# Reshaping a minibinder against a SnoaL-like protein

A histidine sits midway along the helical face of this site, with a tyrosine-bearing loop nearby. The target is a SnoaL-like domain-containing protein from Enterobacteriaceae, and the binder has 90 residues.

Target: MTNSNEIAKAARNKTRIHEFYEKIYNGHDLTALVTFISENYTDHNPYIKGGRSALEAFLKHIFHVLPKIEFSIERLVAENDFVVAHTMMRKTPSDSGSMIAEFFRLEDGIIVERWDVTMRVPNESNSEQLLI

Starting binder: SVDDEGNILAIAELTNVGDPSDRRYFLVKLNKDMEVLFALELEEEELPKFSEVEFESEEEREEALRRAREFLGELLPPFSIKRISRVRPR

Backbone model:
Amino acid sequence: MTNSNEIAKAARNKTRIHEFYEKIYNGHDLTALVTFISENYTDHNPYIKGGRSALEAFLKHIFHVLPKIEFSIERLVAENDFVVAHTMMRKTPSDSGSMIAEFFRLEDGIIVERWDVTMRVPNESNSEQLLI
Amino acid sequence: SVDDEGNILAIAELTNVGDPSDRRYFLVKLNKDMEVLFALELEEEELPKFSEVEFESEEEREEALRRAREFLGELLPPFSIKRISRVRPR
């Protein structure tokens, strides 16, 4: 079954992702980015190229255009070196939001790789189909 | 910083070839070697967060346009870039 070292690593990795969300995504404190993201970081989002510095610049402009943007973790799942975050992103408090699945690979508590997928939450008209 | 020297920030306006009323806007950052670092889609109401500035030359504008077309054309095939404007955060 799962050994205690793997359980402890998964718990530490989840804590690191919670801290990343708190300080970077929700605190908008990009000076802390280097404490979370490796200098050899790879982002697999096709709209982001150039590693950590491109991610920093990308987030800087997001926070400029969407200063109230917030990301709430609905749940985290961790196994081995990976953490998957089920996240709701809202551009403003009244935004219906977007669901994001983020996949992180960590080495020694540092994010080295990221993948994401996003689905916009439909307005009430579209949501009525889902309630049937 | 030295890492920011020579970088270009631009807004590309795209139009759907099959539907000219379908317009999209992307903030595109290029490094000193004119490689695209990212493209961030903007809503129309977010455009005023940026002010237009001049490209250093027509050659710079043409190269930025070429690079942005190559990058976004792979990601959004039904769209073509109609114009590109160099910008800075307001």

All structures and effects on binding here come from computation, not experiment. Each trial mutates the baseline, the best binder so far, and every residue being replaced is the binder's.

## 1. F38M+E46A

Problem: Phe38, on strand 3, packs against target Ala57, Phe58 and His61, while Glu46, on helix 1, touches target Leu66. What do methionine and alanine do there?

Solution: Predicted affinity falls sharply, and no reliable pose emerges. Losing the central ring is a plausible cause, though the mutations are not separated.

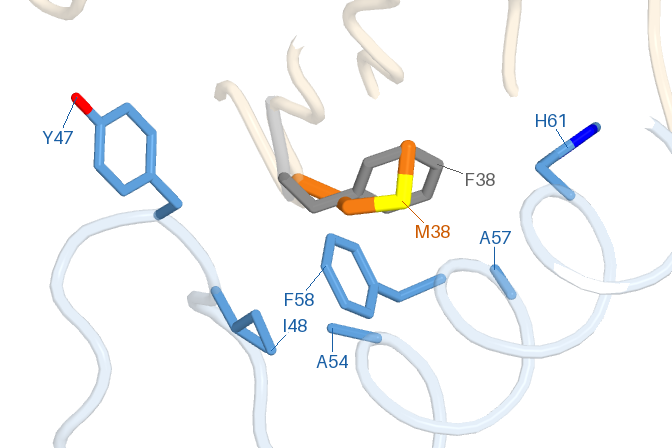
F38M laid onto the earlier pose near target Ala57, Phe58 and His61, with the old side chain gray, the new orange and target residues blue. These views use one predicted model apiece and draw its polar contacts as dashes; the text counts only contacts that most of the models share.

## 2. F26A+E46D

Problem: Phe26, on strand 2, rests on target Tyr47, and Glu46 on target Leu66. What if both shorten?

Solution: The design ranks far worse. Ala26 loses contact, Asp46 shifts to target Val65, and binder Glu43 loses its salt bridge to target Lys91. Either mutation could be responsible.

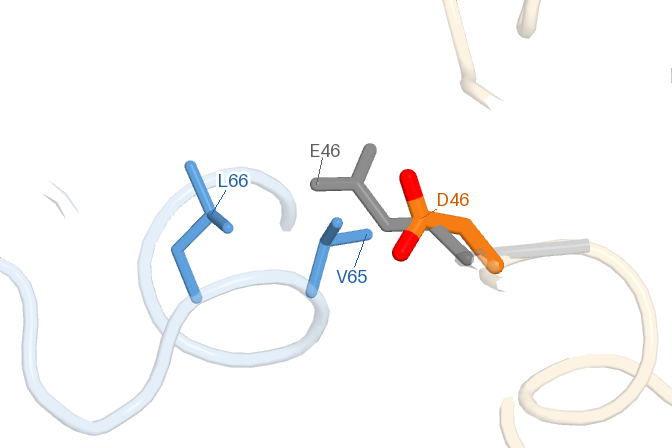
E46D beside target Val65 and Leu66.

## 3. V2F+L37M

Problem: Val2, in a loop, has no stable contact, and Leu37, on strand 3, hydrogen-bonds backbone to backbone with target Lys49. How do phenylalanine and methionine fare?

Solution: Predicted affinity rises, and both mutations enter the baseline. Met37 keeps the bond and reaches target Ala54, while Phe2 finds no lasting partner here. Added nonpolar packing may help, but neither mutation earns the credit alone.

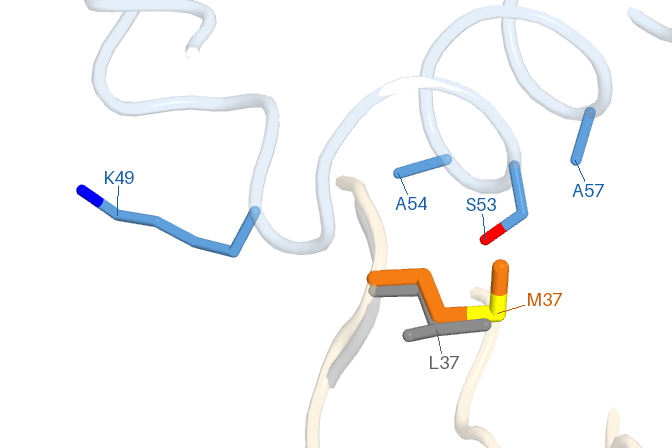
L37M near target Lys49, Ser53, Ala54 and Ala57.

## 4. F26V+R90T

Problem: Phe26 lies against target Tyr47, and the terminal Arg90 grazes target His64. Can valine and threonine stand in?

Solution: Predicted affinity drops steeply. Thr90 still grazes His64, but Val26 leaves Tyr47, and new contacts form with the target's tail. As in trial 2, a small residue 26 seems unable to reach the tyrosine.

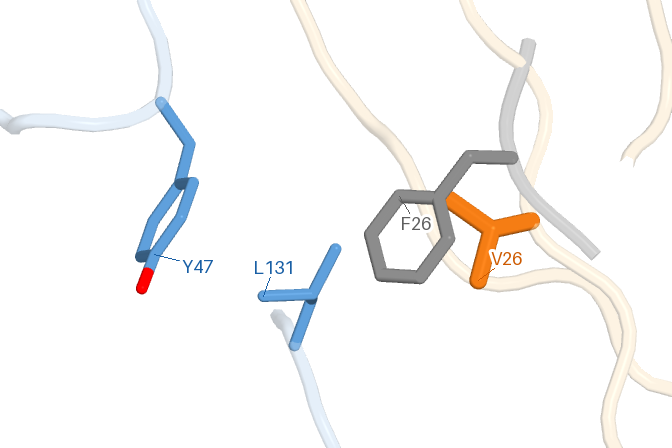
F26V with target Tyr47 and Leu131.

## 5. A39L

Problem: Ala39, on strand 3, shares a backbone hydrogen bond with target Tyr47. What does leucine change?

Solution: The variant ranks far worse. Leu39 keeps the bond and packs on Tyr47, but binder Lys49 comes off target Val65. The extra bulk may shift the binder's seating.

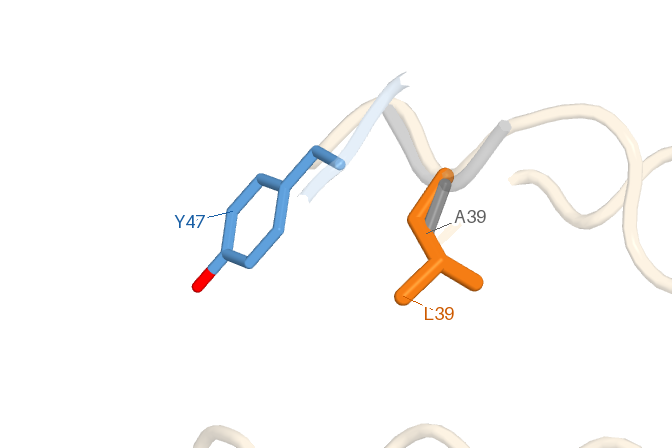
A39L beside target Tyr47.

## 6. V36F+L40K

Problem: Val36, in a loop, brushes target Lys49, and Leu40, on strand 3, nestles against target Phe58, His61 and Ile62. What follows with phenylalanine and lysine?

Solution: Predicted affinity falls heavily, leaving no trustworthy pose. Burying a charge in this largely nonpolar patch is probably costly, though Phe36 may contribute.

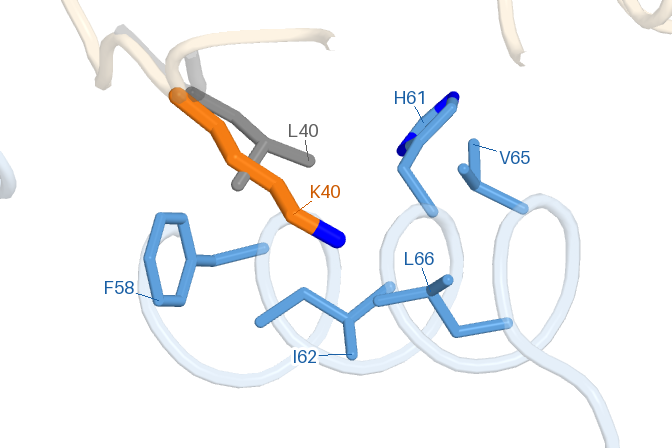
L40K laid onto the earlier pose near target Phe58, His61 and Ile62.

## 7. A39L+L75A

Problem: Ala39 bonds to target Tyr47, and Leu75, on helix 2, covers target Pro46 and Tyr47. What if one grows as the other shrinks?

Solution: The pair ranks worse, though less severely than A39L alone. Leu39 again packs on Tyr47, Ala75 loses contact, and binder Phe71 reaches Pro46. Trimming residue 75 may partly relieve crowding.

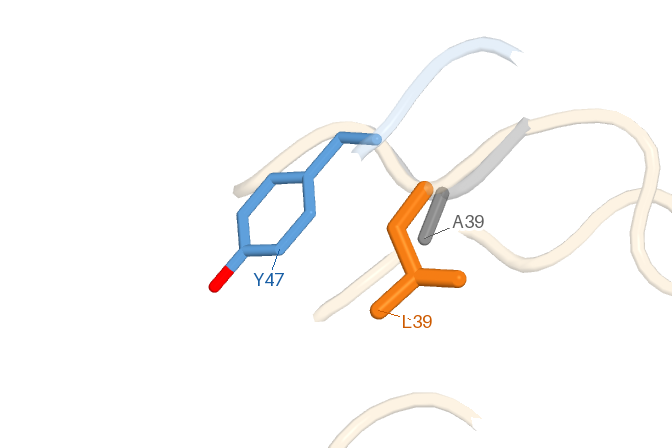
A39L next to target Tyr47.

## 8. K29A+M37L

Problem: Lys29, on strand 2, lies along target Ala57 and His61, while Met37 meets target Lys49 and Ala54. How do alanine and the original leucine compare?

Solution: Predicted affinity falls a long way. Leu37 keeps both contacts, so reaching Ala54 does not require methionine. Ala29 loses its partners, and binder Leu40 leaves its patch, suggesting that lysine's long stem may help seat the sheet.

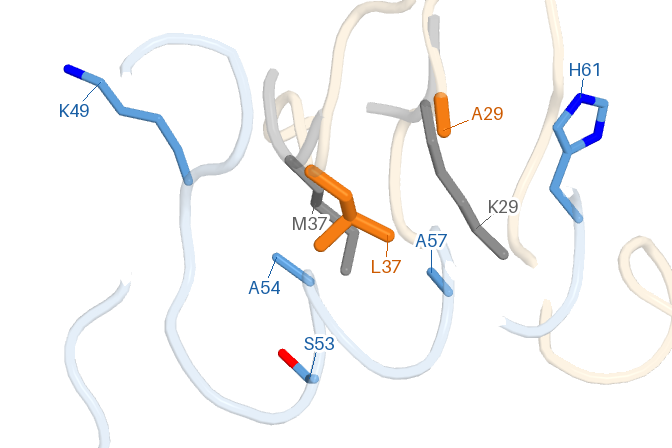
M37L and K29A near target Lys49, Ala54, Ala57 and His61.

## 9. L40F+L72E

Problem: Leu40 contacts target Phe58, His61 and Ile62, and Leu72, on helix 2, skims target Tyr47. What do a ring and an acid bring, respectively?

Solution: The result ranks far worse. Phe40 keeps Phe58 and Ile62 but loses His61, and Glu72 has no stable partner. The ring may fit poorly, or the charge may unsettle the helix.

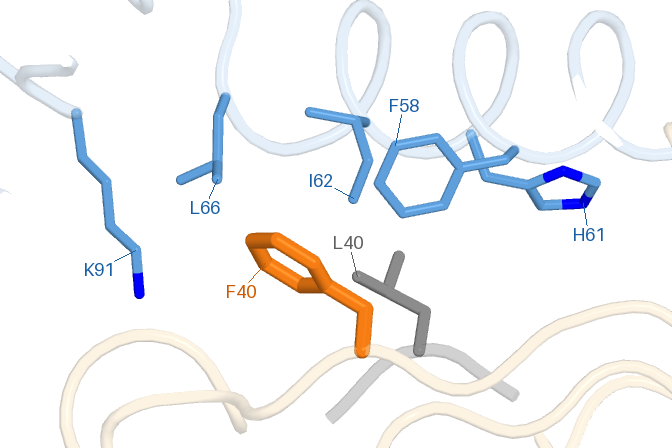
L40F among target Phe58, His61 and Ile62.

## 10. F38V+F71Q

Problem: Phe38 meets target Ile48, Ala57, Phe58 and His61, while Phe71, on helix 2, meets target Tyr47 and Lys49. Can valine and glutamine serve?

Solution: Predicted affinity plunges, and the pose becomes uncertain. Removing both rings probably sacrifices too much nonpolar packing.

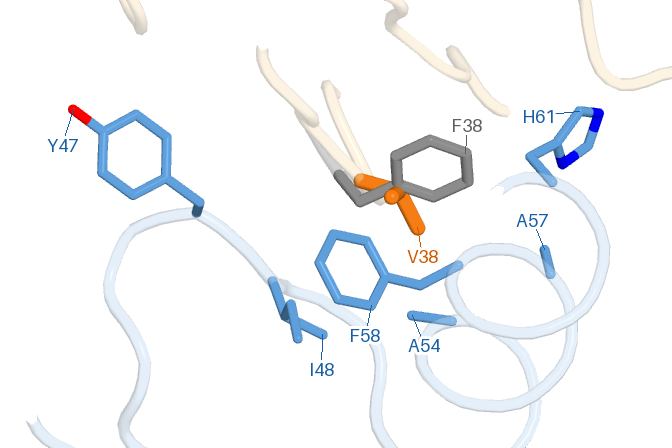
F38V laid onto the earlier pose near target Ile48, Ala57, Phe58 and His61.

## 11. E46I+K49N

Problem: Glu46 now touches target Val65 and forms a salt bridge with target Lys91. Binder Lys49, also on helix 1, touches Val65 and bonds to target His64. What about isoleucine and asparagine?

Solution: The design ranks worse. Ile46 keeps Val65 without the bridge, while Asn49 loses the bond and only brushes Val65. Asparagine may be too short, though its effect is not isolated.

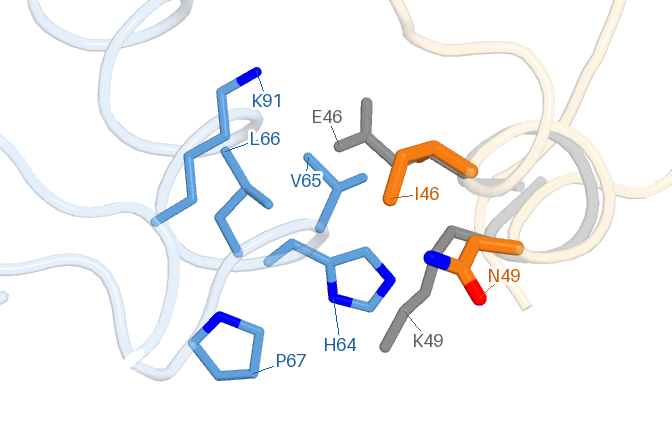
E46I and K49N near target His64, Val65 and Lys91.

## 12. F50Y

Problem: Phe50, on strand 4, packs against target His64 and Val65. What does a hydroxyl change?

Solution: Predicted affinity holds about level, and the baseline stays. Tyr50 hydrogen-bonds to target His61 and keeps Val65, but loses His64, while binder Leu40 and Leu42 shed contacts. Gains and losses may cancel.

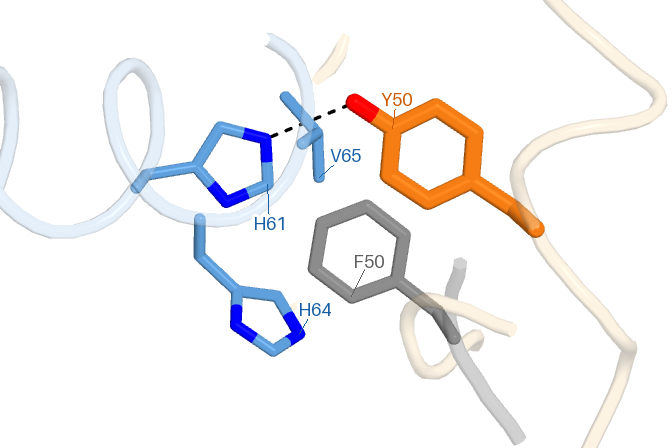
F50Y with target His61, His64 and Val65.

## 13. P89A

Problem: Pro89, on strand 5, touches target His64. How does alanine compare?

Solution: It ranks about the same and is not kept. Ala89 makes the same contact, so proline's ring appears dispensable.

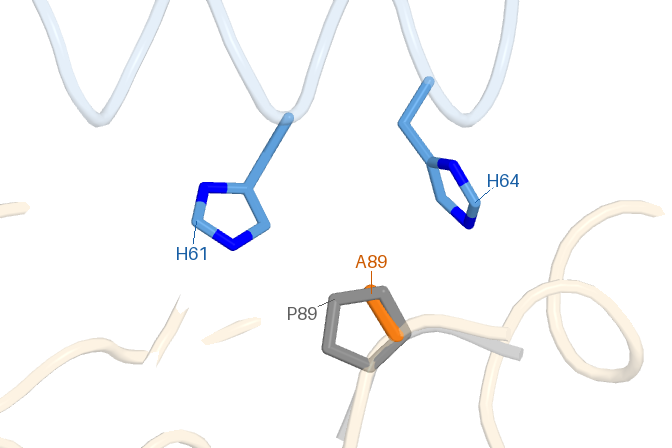
P89A near target His61 and His64.

## 14. M37L+F71W

Problem: Met37 meets target Lys49 and Ala54, and Phe71 lies on target Tyr47 and Lys49. What happens with leucine and tryptophan?

Solution: Predicted affinity falls sharply, with no dependable pose. The starting design docks with Leu37, so suspicion rests mainly on tryptophan's bulk.

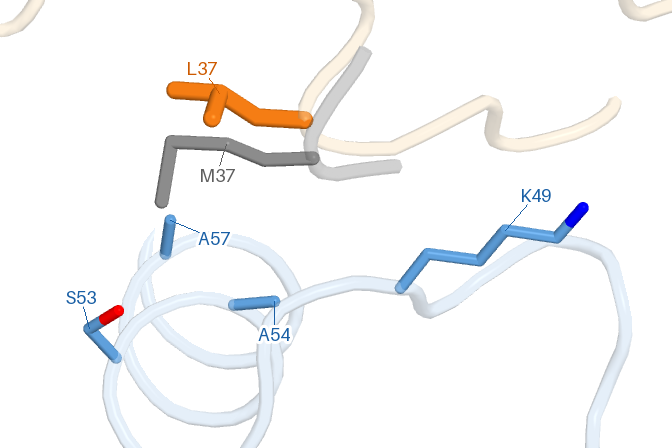
M37L near target Lys49, Ala54 and Ala57.

## 15. F38L+A39Y

Problem: Phe38 packs on target Ile48, Ala57, Phe58 and His61, and Ala39 bonds to target Tyr47. What if leucine and tyrosine move the ring one position along?

Solution: The variant ranks far worse and has no convincing pose. Neighboring strand residues point opposite ways, so Tyr39 probably cannot replace Phe38, and may crowd Tyr47.

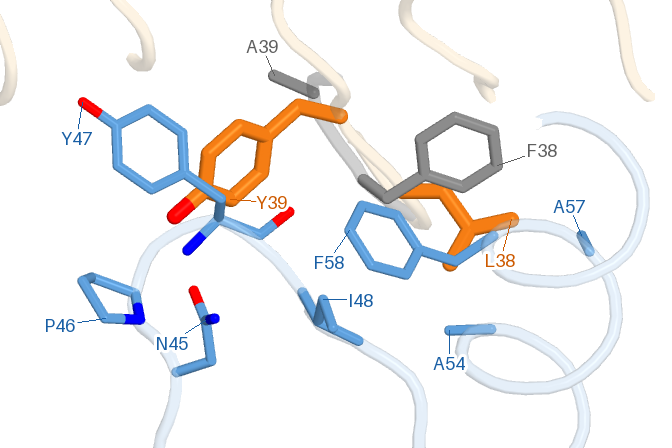
F38L and A39Y laid onto the earlier pose near target Tyr47, Ile48, Ala57 and Phe58.

## 16. F71Y

Problem: Phe71 rests against target Tyr47 and Lys49. How does tyrosine sit there?

Solution: Predicted affinity falls steeply. Tyr71 keeps Lys49 and bonds to the backbone of target Pro46, but loses Tyr47, and contacts of binder helix 1 lapse. Satisfying the hydroxyl may pull the ring out of place.

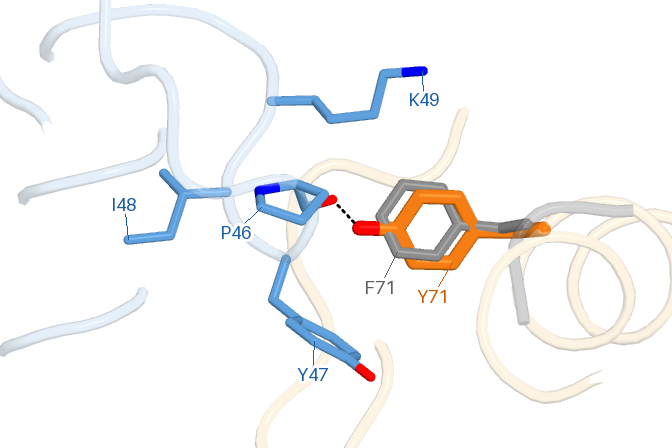
F71Y beside target Pro46, Tyr47 and Lys49.

## 17. E46Q

Problem: Glu46 touches target Val65 and pairs with target Lys91. What does neutral glutamine do?

Solution: Predicted affinity rises, and Gln46 joins the baseline. It keeps Val65 and gives up the salt bridge, so the contacts do not explain the gain. Perhaps an amide is cheaper to shield from water than an acid.

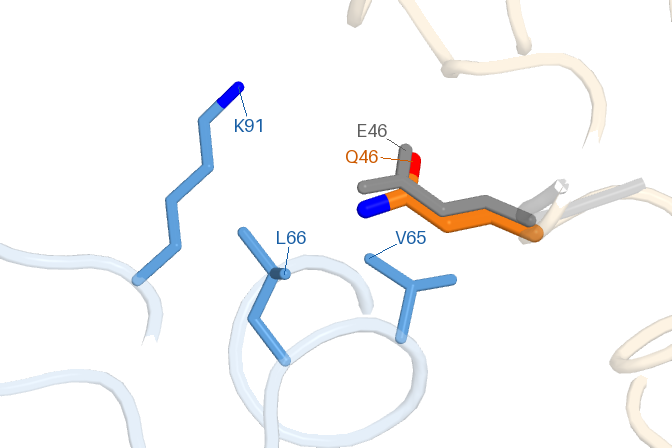
E46Q near target Val65, Leu66 and Lys91.

## 18. P48S+F50Y

Problem: Pro48, on helix 1, has no stable target contact, and Phe50 covers target His64 and Val65. How do serine and tyrosine fare together?

Solution: The pair ranks better and is carried forward. Ser48 stays clear of the target, while Tyr50 bonds to target His61 and packs on His61, His64 and Val65. Since F50Y is neutral in trial 12, Ser48 or the inherited Gln46 may help the ring settle.

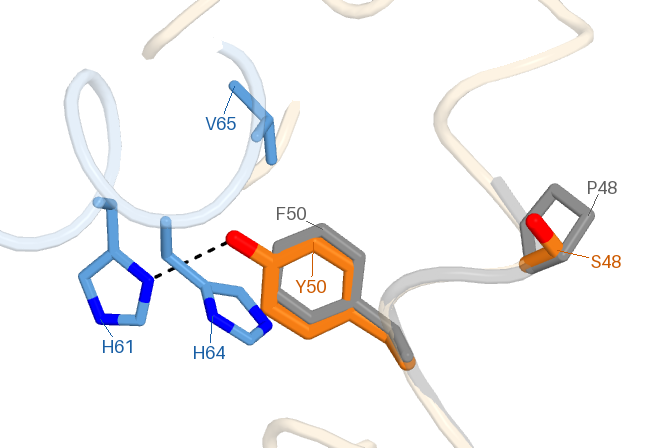
F50Y and P48S with target His61, His64 and Val65.

## 19. K29Y+K49F

Problem: Lys29 touches target Ala57, and binder Lys49 bonds to target His64 and packs on Val65. What if they become tyrosine and phenylalanine?

Solution: Predicted affinity falls. Tyr29 keeps Ala57, but Phe49 trades both its contacts for target Leu66, and binder Ser1 and Phe2 lose contacts too. As in trial 11, losing the His64 bond may matter.

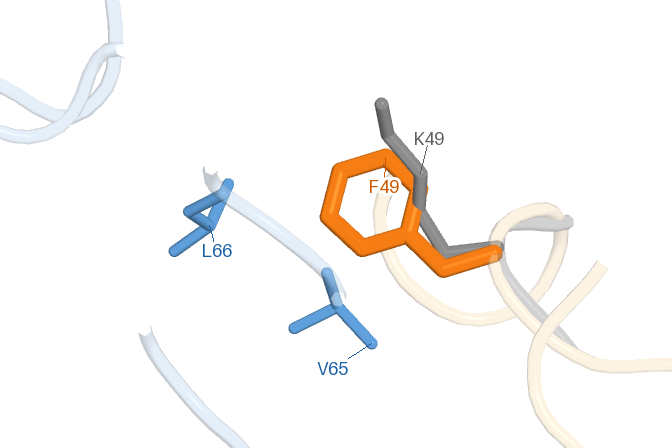
K49F near target Val65 and Leu66, with the old binder laid onto the new pose.

## What the target wants

The best design comes from trial 18. It carries V2F+L37M+E46Q+P48S+F50Y and ranks far better than the start, with a confidently predicted interface in which binder Phe2 now packs on target Lys60, His61 and His64.

Final binder: SFDDEGNILAIAELTNVGDPSDRRYFLVKLNKDMEVMFALELEEEQLSKYSEVEFESEEEREEALRRAREFLGELLPPFSIKRISRVRPR

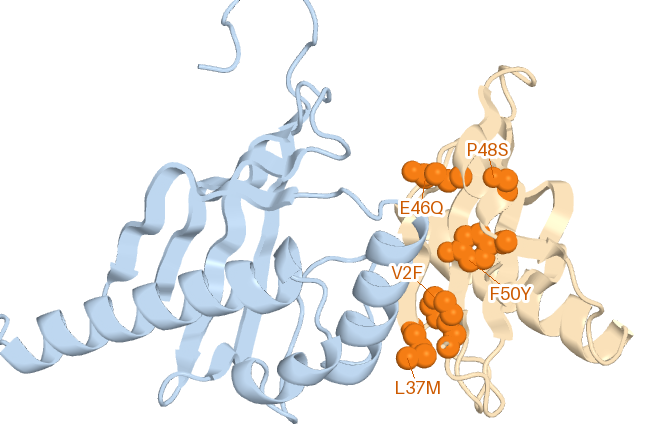
The final complex, with the target pale blue, the binder pale orange and side chains that differ from the start as orange spheres.

The predictions favor a binder strand whose residues 37 and 39 bond to the backbone of target Lys49 and Tyr47, with Met37 reaching target Ala54 and a small Ala39. Binder Phe38 and Leu40 supply nonpolar packing around target Phe58 and His61, while binder Phe26, Phe71 and Leu75 surround target Tyr47.

Along the target helix, they favor long binder lysines at 29 and 49, neutral Gln46 against target Val65, and Tyr50 bonded to target His61, accompanied by Ser48. Binder position 89 accepts proline or alanine.

The clearest things to avoid are bulk at binder position 39 and a hydroxyl at 71. Paired mutations also caution against shrinking 26 or 38, or placing a charge or ring at 40. An added contact alone does not ensure higher predicted affinity.